# A minibinder against the lactose-specific PTS IIa component of Clostridium thermobutyricum

The starting design is a 94-residue minibinder that lays its second and third helices, and the loop between them, against a helical face of the target, the lactose-specific IIa component of the Clostridium thermobutyricum PTS system.

Target sequence: MEEVILNLMAHSGEAKSYAMEAINASKNNRFEKSEYLLQKANEELAYAQLSQSTLMQNEKNDSSLKISLLSVQAQDQLMTSMFLIDVAKELISLYLKIN

Starting binder sequence: SSKETLKKIEEEGLEAVEELSKELNFSEEQEKLLKLVVEKMVEIIGKFPKARHPHNLGIFQELLIEGLKILGVSDEDLEAVNKLFDEFKEKIAQ

This is the structural model for those sequences.
């Protein structure tokens, strides 16, 4: 359970990091690199979503308060990463327009 | 219900963004970015009501400011935007 939660948070963190790197690459006119980094962000998000499915299945068997709190925090990080990618796409589009 | 409360908060936030955009003479693209961030902040709070941490919303505000700088918004107008979103984040967190 705890390892699944940590994997969810790790993949969510990697997705966020790739999205921020994609924005930075577009600021430096490296739009091919930006597109690649955004693709990597989406791949990490997909892995995080698989970990979330595993967590929801296993959480039915483990109802400790600690696991419940960690699970909610991890799912909050996943949703933050999903929406961060959406905003990153918009910012990258703006950088493309001014170049 | 809490969904109805969040919907009202979103409507108020969108109205506040529209008013600020008119005051500062923002373009459609500048206003679109403000509205996007309001919508995303409300969506994340609505989906994780018990585990929300207001500091996670700060990332969206930082990206908003970056986008507005790209779109040519002055530092003085950026301060007004920050003040609006600081207040909005506190309202959501309650």
């Amino acid at each position: 359970m705890e390892e699944v939660i940590l994997n969810l948070m790790a993949h969510s963190g990697e997705a966020k990091s790739y999205a921020m790197e994609a924005i930075n690459a577009s600021k430096n006119n490296r739009f091919e690199k930006s597109e690649y980094l955004l693709q990597k962000a989406n791949e990490e998000l997909a892995y995080a979503q698989l970990s979330q499915s595993t967590l929801m299945q296993n959480e039915k068997n483990d109802s400790s308060l600690k696991i419940s709190l960690l699970s909610v925090q991890a799912q909050d990080q996943l949703m933050t990463s999903m929406f961060l990618i959406d905003v990153a796409k918009e910012l990258i589009s703006l950088y493309l327009k001014i170049n | 219900s809490s969904k109805e409360t969040l919907k009202k908060i979103e409507e108020e936030g969108l109205e506040a963004v529209e008013e600020l955009s008119k005051e500062l003479n923002f373009s459609e693209e500048q206003e679109k970015l403000l509205k996007l961030v309001v919508e995303k902040m409300v969506e994340i709070i609505g989906k994780f009501p018990k585990a929300r941490h207001p500091h996670n919303l700060g990332i969206f505000q930082e990206l908003l400011i970056e986008g507005l700088k790209i779109l040519g918004v002055s530092d003085e107008d950026l301060e007004a935007v920050n003040k609006l979103f600081d207040e909005f984040k506190e309202k959501i967190a309650q």

Binder Ile44, Phe60 and Leu63 cover a hydrophobic stretch around target Met79, Phe83, Leu84 and Val87, while binder Ile70 and Leu71 meet target Leu94. Salt bridges reach target Lys27, Asp86, Glu90 and Lys97.

All structures and outcomes here are computed, not measured, and real binding may differ. Each design is built on and compared with the best so far, called the reference.

## Gln30→Ala and Leu36→Phe

With Gln30→Ala and Leu36→Phe swapped into helix 2, the design is predicted to be a far stronger binder. Position 30 makes no lasting target contact in either form. Leu36 rests on target Glu90, whereas Phe36 also reaches Asp86 and Val87. The wider coverage plausibly explains the gain, although this design does not separate the changes. Both are carried forward.

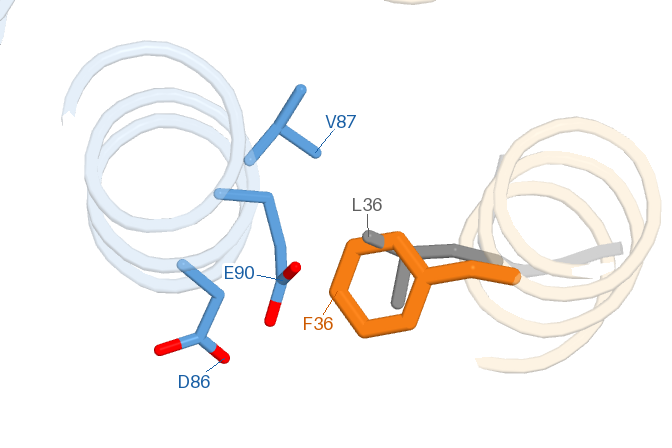
Leu36→Phe beside target Asp86, Val87 and Glu90, with the old side chain gray, the new one orange and target residues blue. Throughout, dashed lines are the polar contacts of just the one model drawn; the text goes by what most predictions agree on, which may be fewer bonds.

## Glu66→Ala

For Glu66→Ala in helix 3, the prediction is sharply reduced binding. Glu66 lies against target Leu91 and Tyr95 and hydrogen-bonds to the tyrosine. Alanine cannot supply that bond, but the variant cannot be placed reliably, so this explanation is tentative. Glu66 stays.

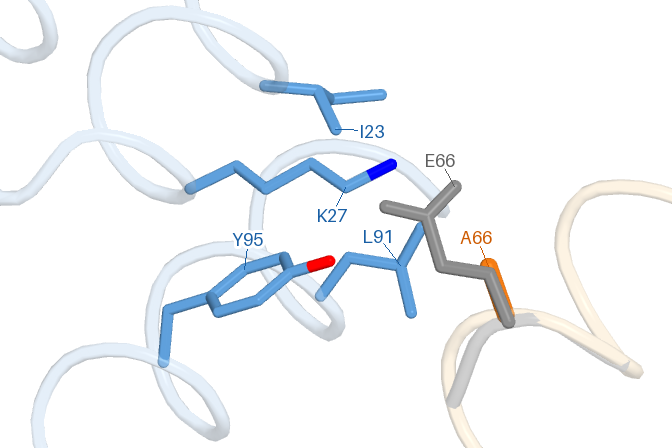
Glu66→Ala, overlaid on the reference pose, near target Ile23, Lys27, Leu91 and Tyr95.

## Ile44→Phe and Phe60→Asp

The binder bearing Ile44→Phe and Phe60→Asp is expected to engage the target about as tightly as the reference does. In helix 2, Phe44 keeps target Met79 and Phe83 and adds Met82 and Asp86. In helix 3, Asp60 still meets target Phe83 and Leu84. A gain at one site could mask a loss at the other. Neither change is kept.

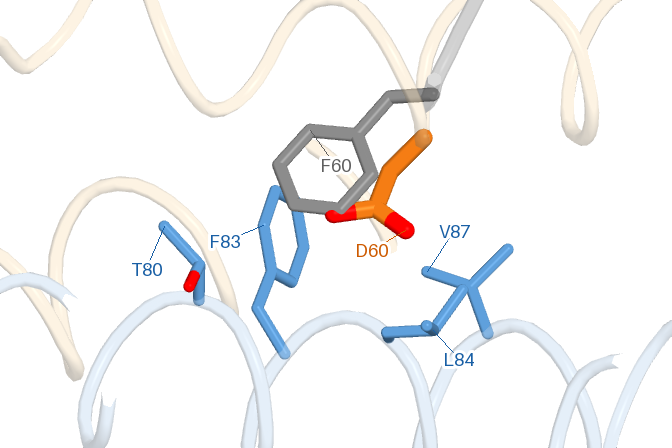
Phe60→Asp beside target Thr80, Phe83, Leu84 and Val87.

## Glu66→Met

Glu66→Met is predicted to strongly disfavor complex formation. Methionine only grazes target Leu91 and Tyr95, and the hydrogen bond disappears. Together with the alanine result, this suggests that the site needs the carboxylate as well as length. The reference stands.

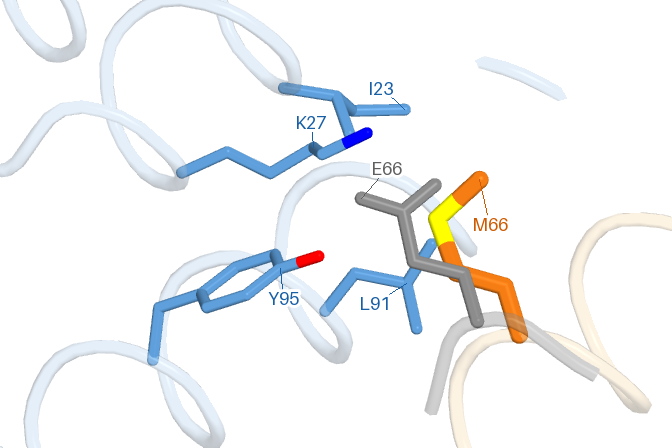
Glu66→Met near target Ile23, Lys27, Leu91 and Tyr95.

## Lys40→Leu and Ala51→Val

As for Lys40→Leu with Ala51→Val, modelled binding ends up much worse. In the reference, Lys40 of helix 2 leans on target Phe83 and forms a salt bridge with Asp86, while Ala51 in the loop touches target Asp76. The variant's placement is uncertain. A lost charge pair or a crowded loop could be responsible, and both changes are dropped.

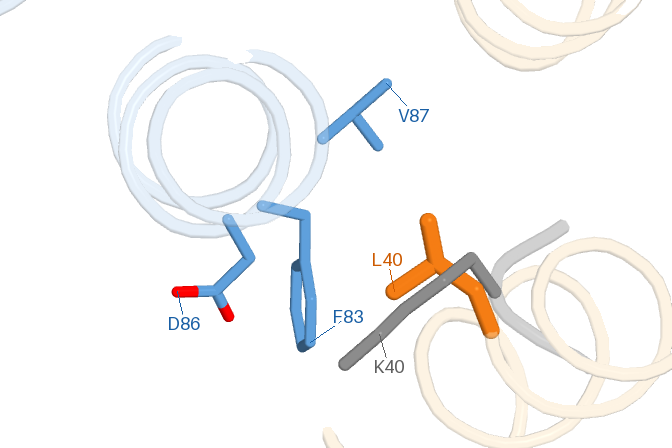
Lys40→Leu beside target Phe83, Asp86 and Val87.

## Phe48→Asn

Incorporating Phe48→Asn in the loop is expected to boost affinity. Phe48 rests on target Gln75, Asp76 and Met79, whereas Asn48 only brushes target Val72, Gln75 and Asp76. Binder His55 and Phe60 gain contact with target Asp76 and Thr80, respectively, so removing the ring may let nearby residues settle closer. This design becomes the reference.

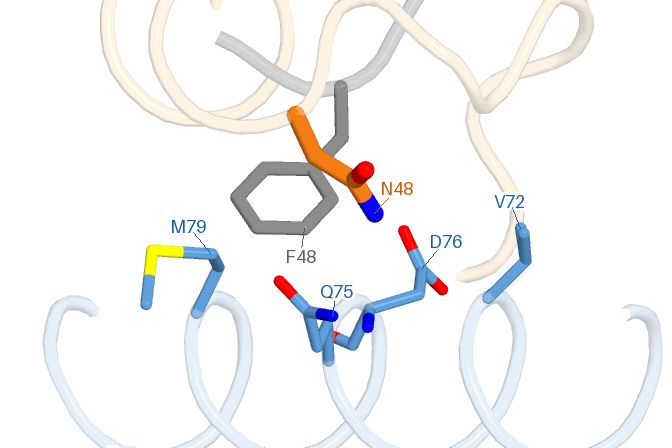
Phe48→Asn near target Val72, Gln75, Asp76 and Met79.

## Leu63→Phe

Swapping Leu63→Phe into helix 3 gives a far weaker binder in the prediction. Leu63 sits among target Ile23, Val87 and Leu91, and the ring additionally reaches Met20 and Leu84. Despite touching more of this hydrophobic patch, it may be too bulky to seat well. Leucine is retained.

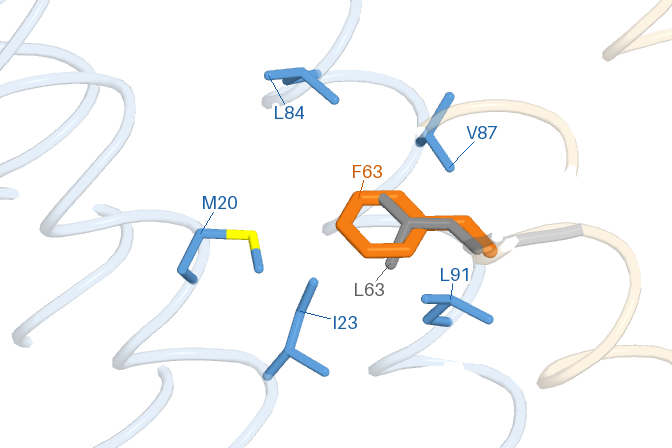
Leu63→Phe among target Met20, Ile23, Leu84, Val87 and Leu91.

## Leu33→Val

The computed result for Leu33→Val in helix 2 is greatly reduced binding. Leu33 only skims target Glu90 and Leu94, and the variant has no dependable binding geometry. Such light contacts do not explain so large a loss. The change is discarded.

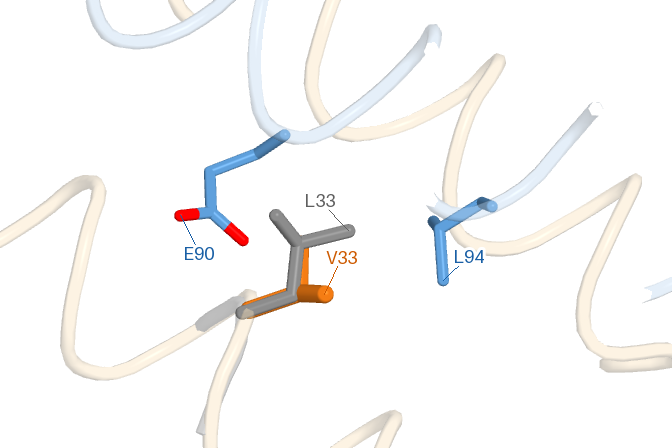
Leu33→Val, overlaid on the reference pose, near target Glu90 and Leu94.

## Ile44→Tyr

The binder bearing Ile44→Tyr is predicted to hold the target much less tightly than the reference does. Ile44 contacts target Phe83; tyrosine adds Met79 and Thr80 and hydrogen-bonds to target Asp76 and Thr80. However, binder Lys47, His55 and Phe60 lose their respective contacts with target Phe83, Asp76 and Thr80. Since phenylalanine is tolerated here in an earlier paired change, accommodating the hydroxyl may be what displaces them. Ile44 stays.

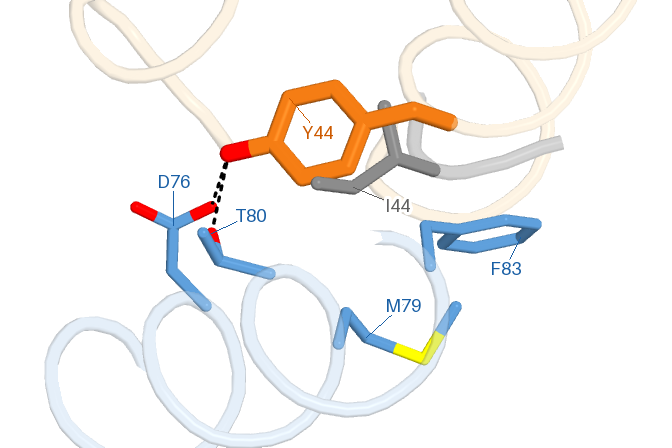
Ile44→Tyr beside target Asp76, Met79, Thr80 and Phe83.

## Phe60→His

Phe60→His is expected to leave complex formation essentially unaffected. Both rings lie against target Thr80, Phe83 and Leu84. Histidine gives up target Val87 but hydrogen-bonds to the backbone of Thr80 and Leu84, perhaps an even trade. The reference is unchanged.

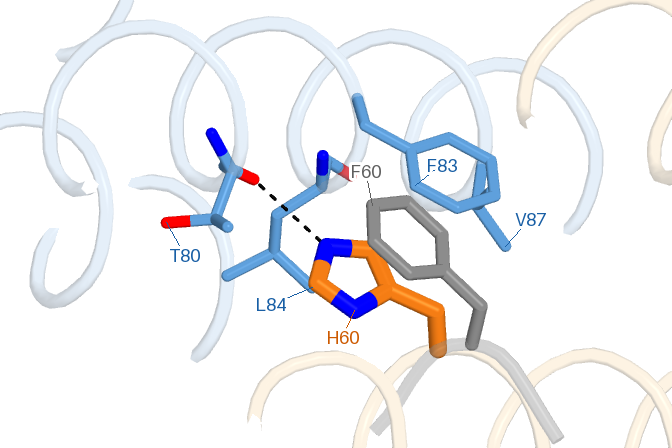
Phe60→His beside target Thr80, Phe83, Leu84 and Val87.

## Leu71→Lys

With Leu71→Lys in helix 3, predicted binding ends up far worse. Leu71 makes a hydrophobic contact with target Leu94. A charge is probably costly there, although the variant's position on the target is too uncertain to confirm this. Leu71 is kept.

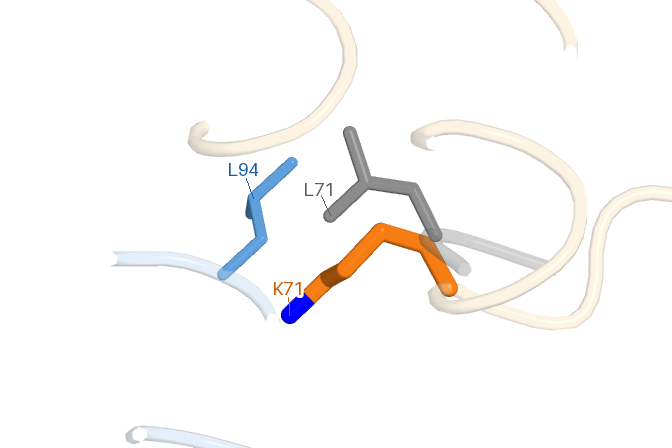
Leu71→Lys next to target Leu94.

## Lys47→Asn

Introducing Lys47→Asn at the end of helix 2 raises predicted affinity. Lysine touches target Met79 and Phe83, while asparagine keeps only Met79. No new contact explains the gain, though a shorter, neutral residue may suit these nonpolar neighbors. The change is carried forward.

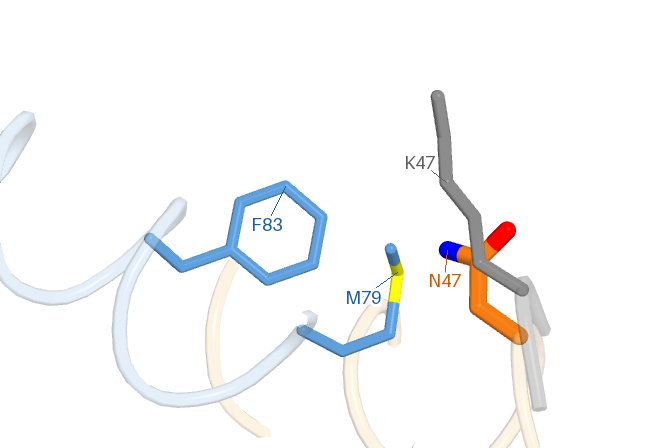
Lys47→Asn beside target Met79 and Phe83.

## Leu63→Lys and Ile70→Thr

Putting Leu63→Lys and Ile70→Thr into helix 3 is expected to yield a much weaker binder. Position 63 keeps target Met20 and Ile23 but loses Leu84, Val87 and Leu91. Position 70 keeps target Tyr95 but loses Leu94 and Ile98. Binder Glu66 also trades its hydrogen bond to target Tyr95 for a salt bridge with Lys27. Lost hydrophobic packing is the likely cause, with each change's share unknown. Neither is adopted.

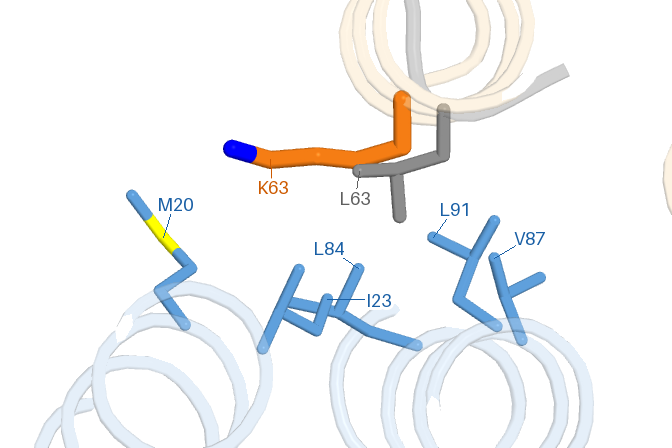
Leu63→Lys among target Met20, Ile23, Leu84, Val87 and Leu91.

## Asn56→Thr

For Asn56→Thr in helix 3, the prediction is a large drop in binding. Both residues touch target Thr80, but only asparagine hydrogen-bonds to it. Binder Ile59, Phe60 and Leu63 also lose some packing, suggesting that Asn56 helps seat the helix. Asparagine remains.

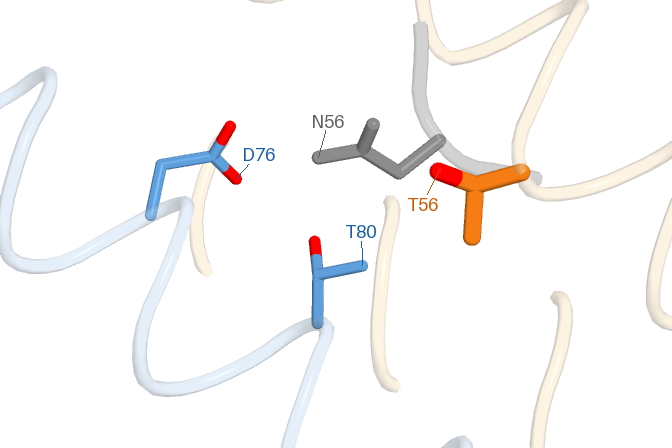
Asn56→Thr near target Asp76 and Thr80.

## Asn48→Ile

The binder carrying Asn48→Ile is modelled to engage the target about as tightly as the reference does. A hydrogen bond to the backbone of target Val72 gives way to packing against Asp76. The earlier gain here may therefore owe more to shedding the ring than to polarity. Asn48 stays.

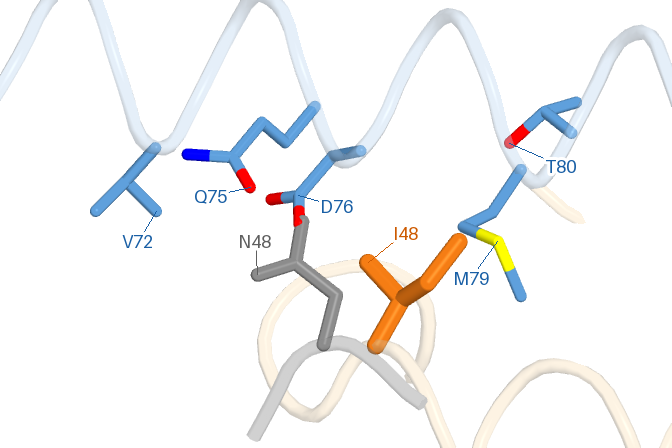
Asn48→Ile near target Val72, Gln75, Asp76, Met79 and Thr80.

## Glu43→Met

Glu43→Met in helix 2 is predicted to favor complex formation. Both side chains lie against target Phe83, so the contacts alone do not explain the difference. A flexible, nonpolar methionine plausibly suits the aromatic ring better than a carboxylate does. This design becomes the reference.

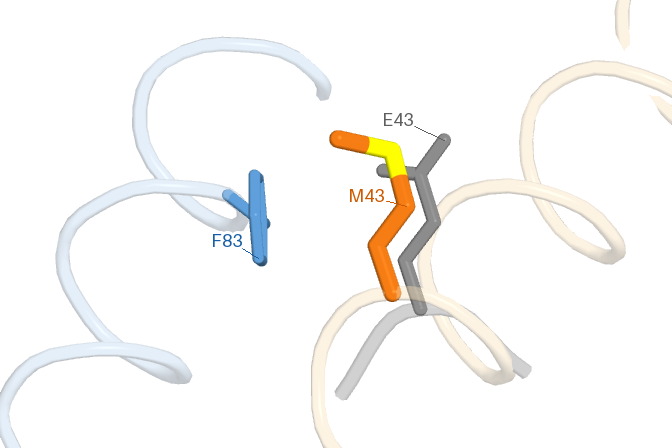
Glu43→Met next to target Phe83.

## Phe36→Val

As for Phe36→Val, the binder is expected to bind worse. Phe36 spans target Asp86, Val87 and Glu90, whereas valine scarcely reaches Val87. This supports a role for a large side chain here, and Phe36 is retained.

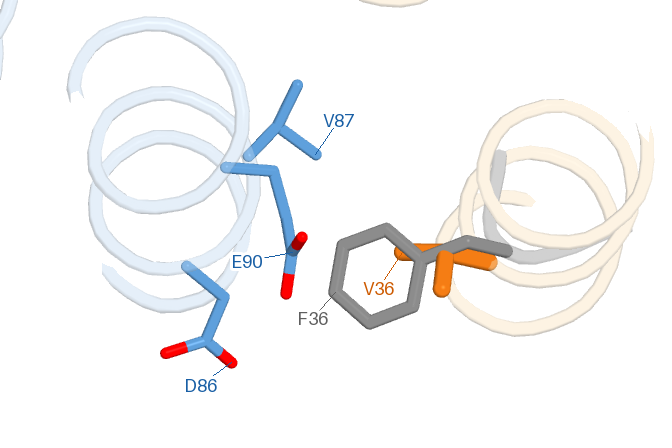
Phe36→Val beside target Asp86, Val87 and Glu90.

## Ile44→Leu

Incorporating Ile44→Leu leaves predicted affinity about the same. Leucine keeps target Phe83 and adds Met79 and Thr80 without evident benefit, suggesting that either aliphatic shape is adequate. The change is not kept.

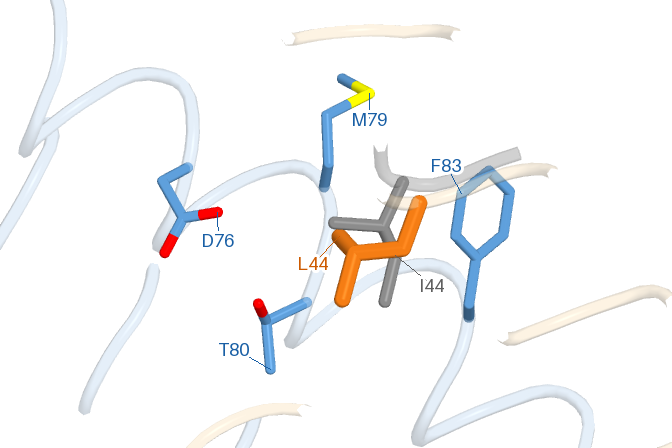
Ile44→Leu beside target Asp76, Met79, Thr80 and Phe83.

## The final design and what the predictions favor

The best design combines Gln30→Ala, Leu36→Phe, Glu43→Met, Lys47→Asn and Phe48→Asn. It is predicted to bind far better than the starting design, with a confidently modelled interface.

Final binder sequence: SSKETLKKIEEEGLEAVEELSKELNFSEEAEKLLKFVVEKMVMIIGNNPKARHPHNLGIFQELLIEGLKILGVSDEDLEAVNKLFDEFKEKIAQ

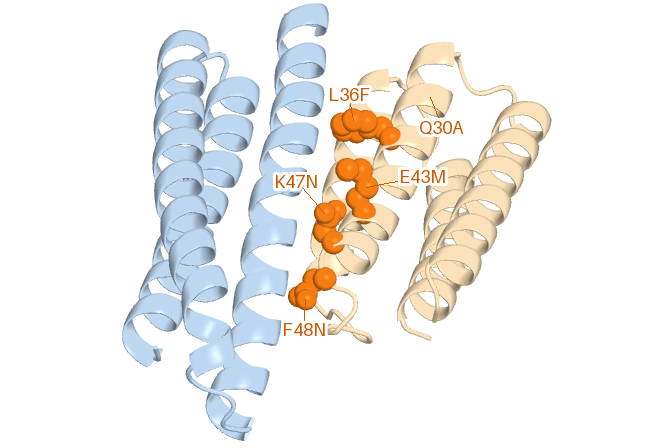
The final complex, with the target pale blue, the binder pale orange and side chains that differ from the start as orange spheres.

The predictions favor well-fitted nonpolar coverage of the target surface running from Met79 and Phe83 through Val87 to Leu94 and Ile98. On the binder, this means a large ring at 36, methionine over glutamate at 43, isoleucine or leucine at 44, leucine at 63 and 71, and probably isoleucine at 70. Leu33 is also favored despite its light contact, while position 60 accepts histidine as well as phenylalanine.

Among polar contacts, they favor binder Asn56 at target Thr80 and binder Glu66 at target Tyr95. Binder Lys40 opposite target Asp86 is probably worth keeping, although it is tested only in a paired change. Around the binder's loop, smaller neutral residues do well: asparagine at 47, and asparagine or isoleucine at 48.

The changes to avoid, on these predictions, are tyrosine at 44, phenylalanine at 63, valine at 33 or 36, lysine at 71 and probably 63, and replacements that remove the hydrogen bonds of 56 or 66. Touching more target residues does not by itself improve predicted binding.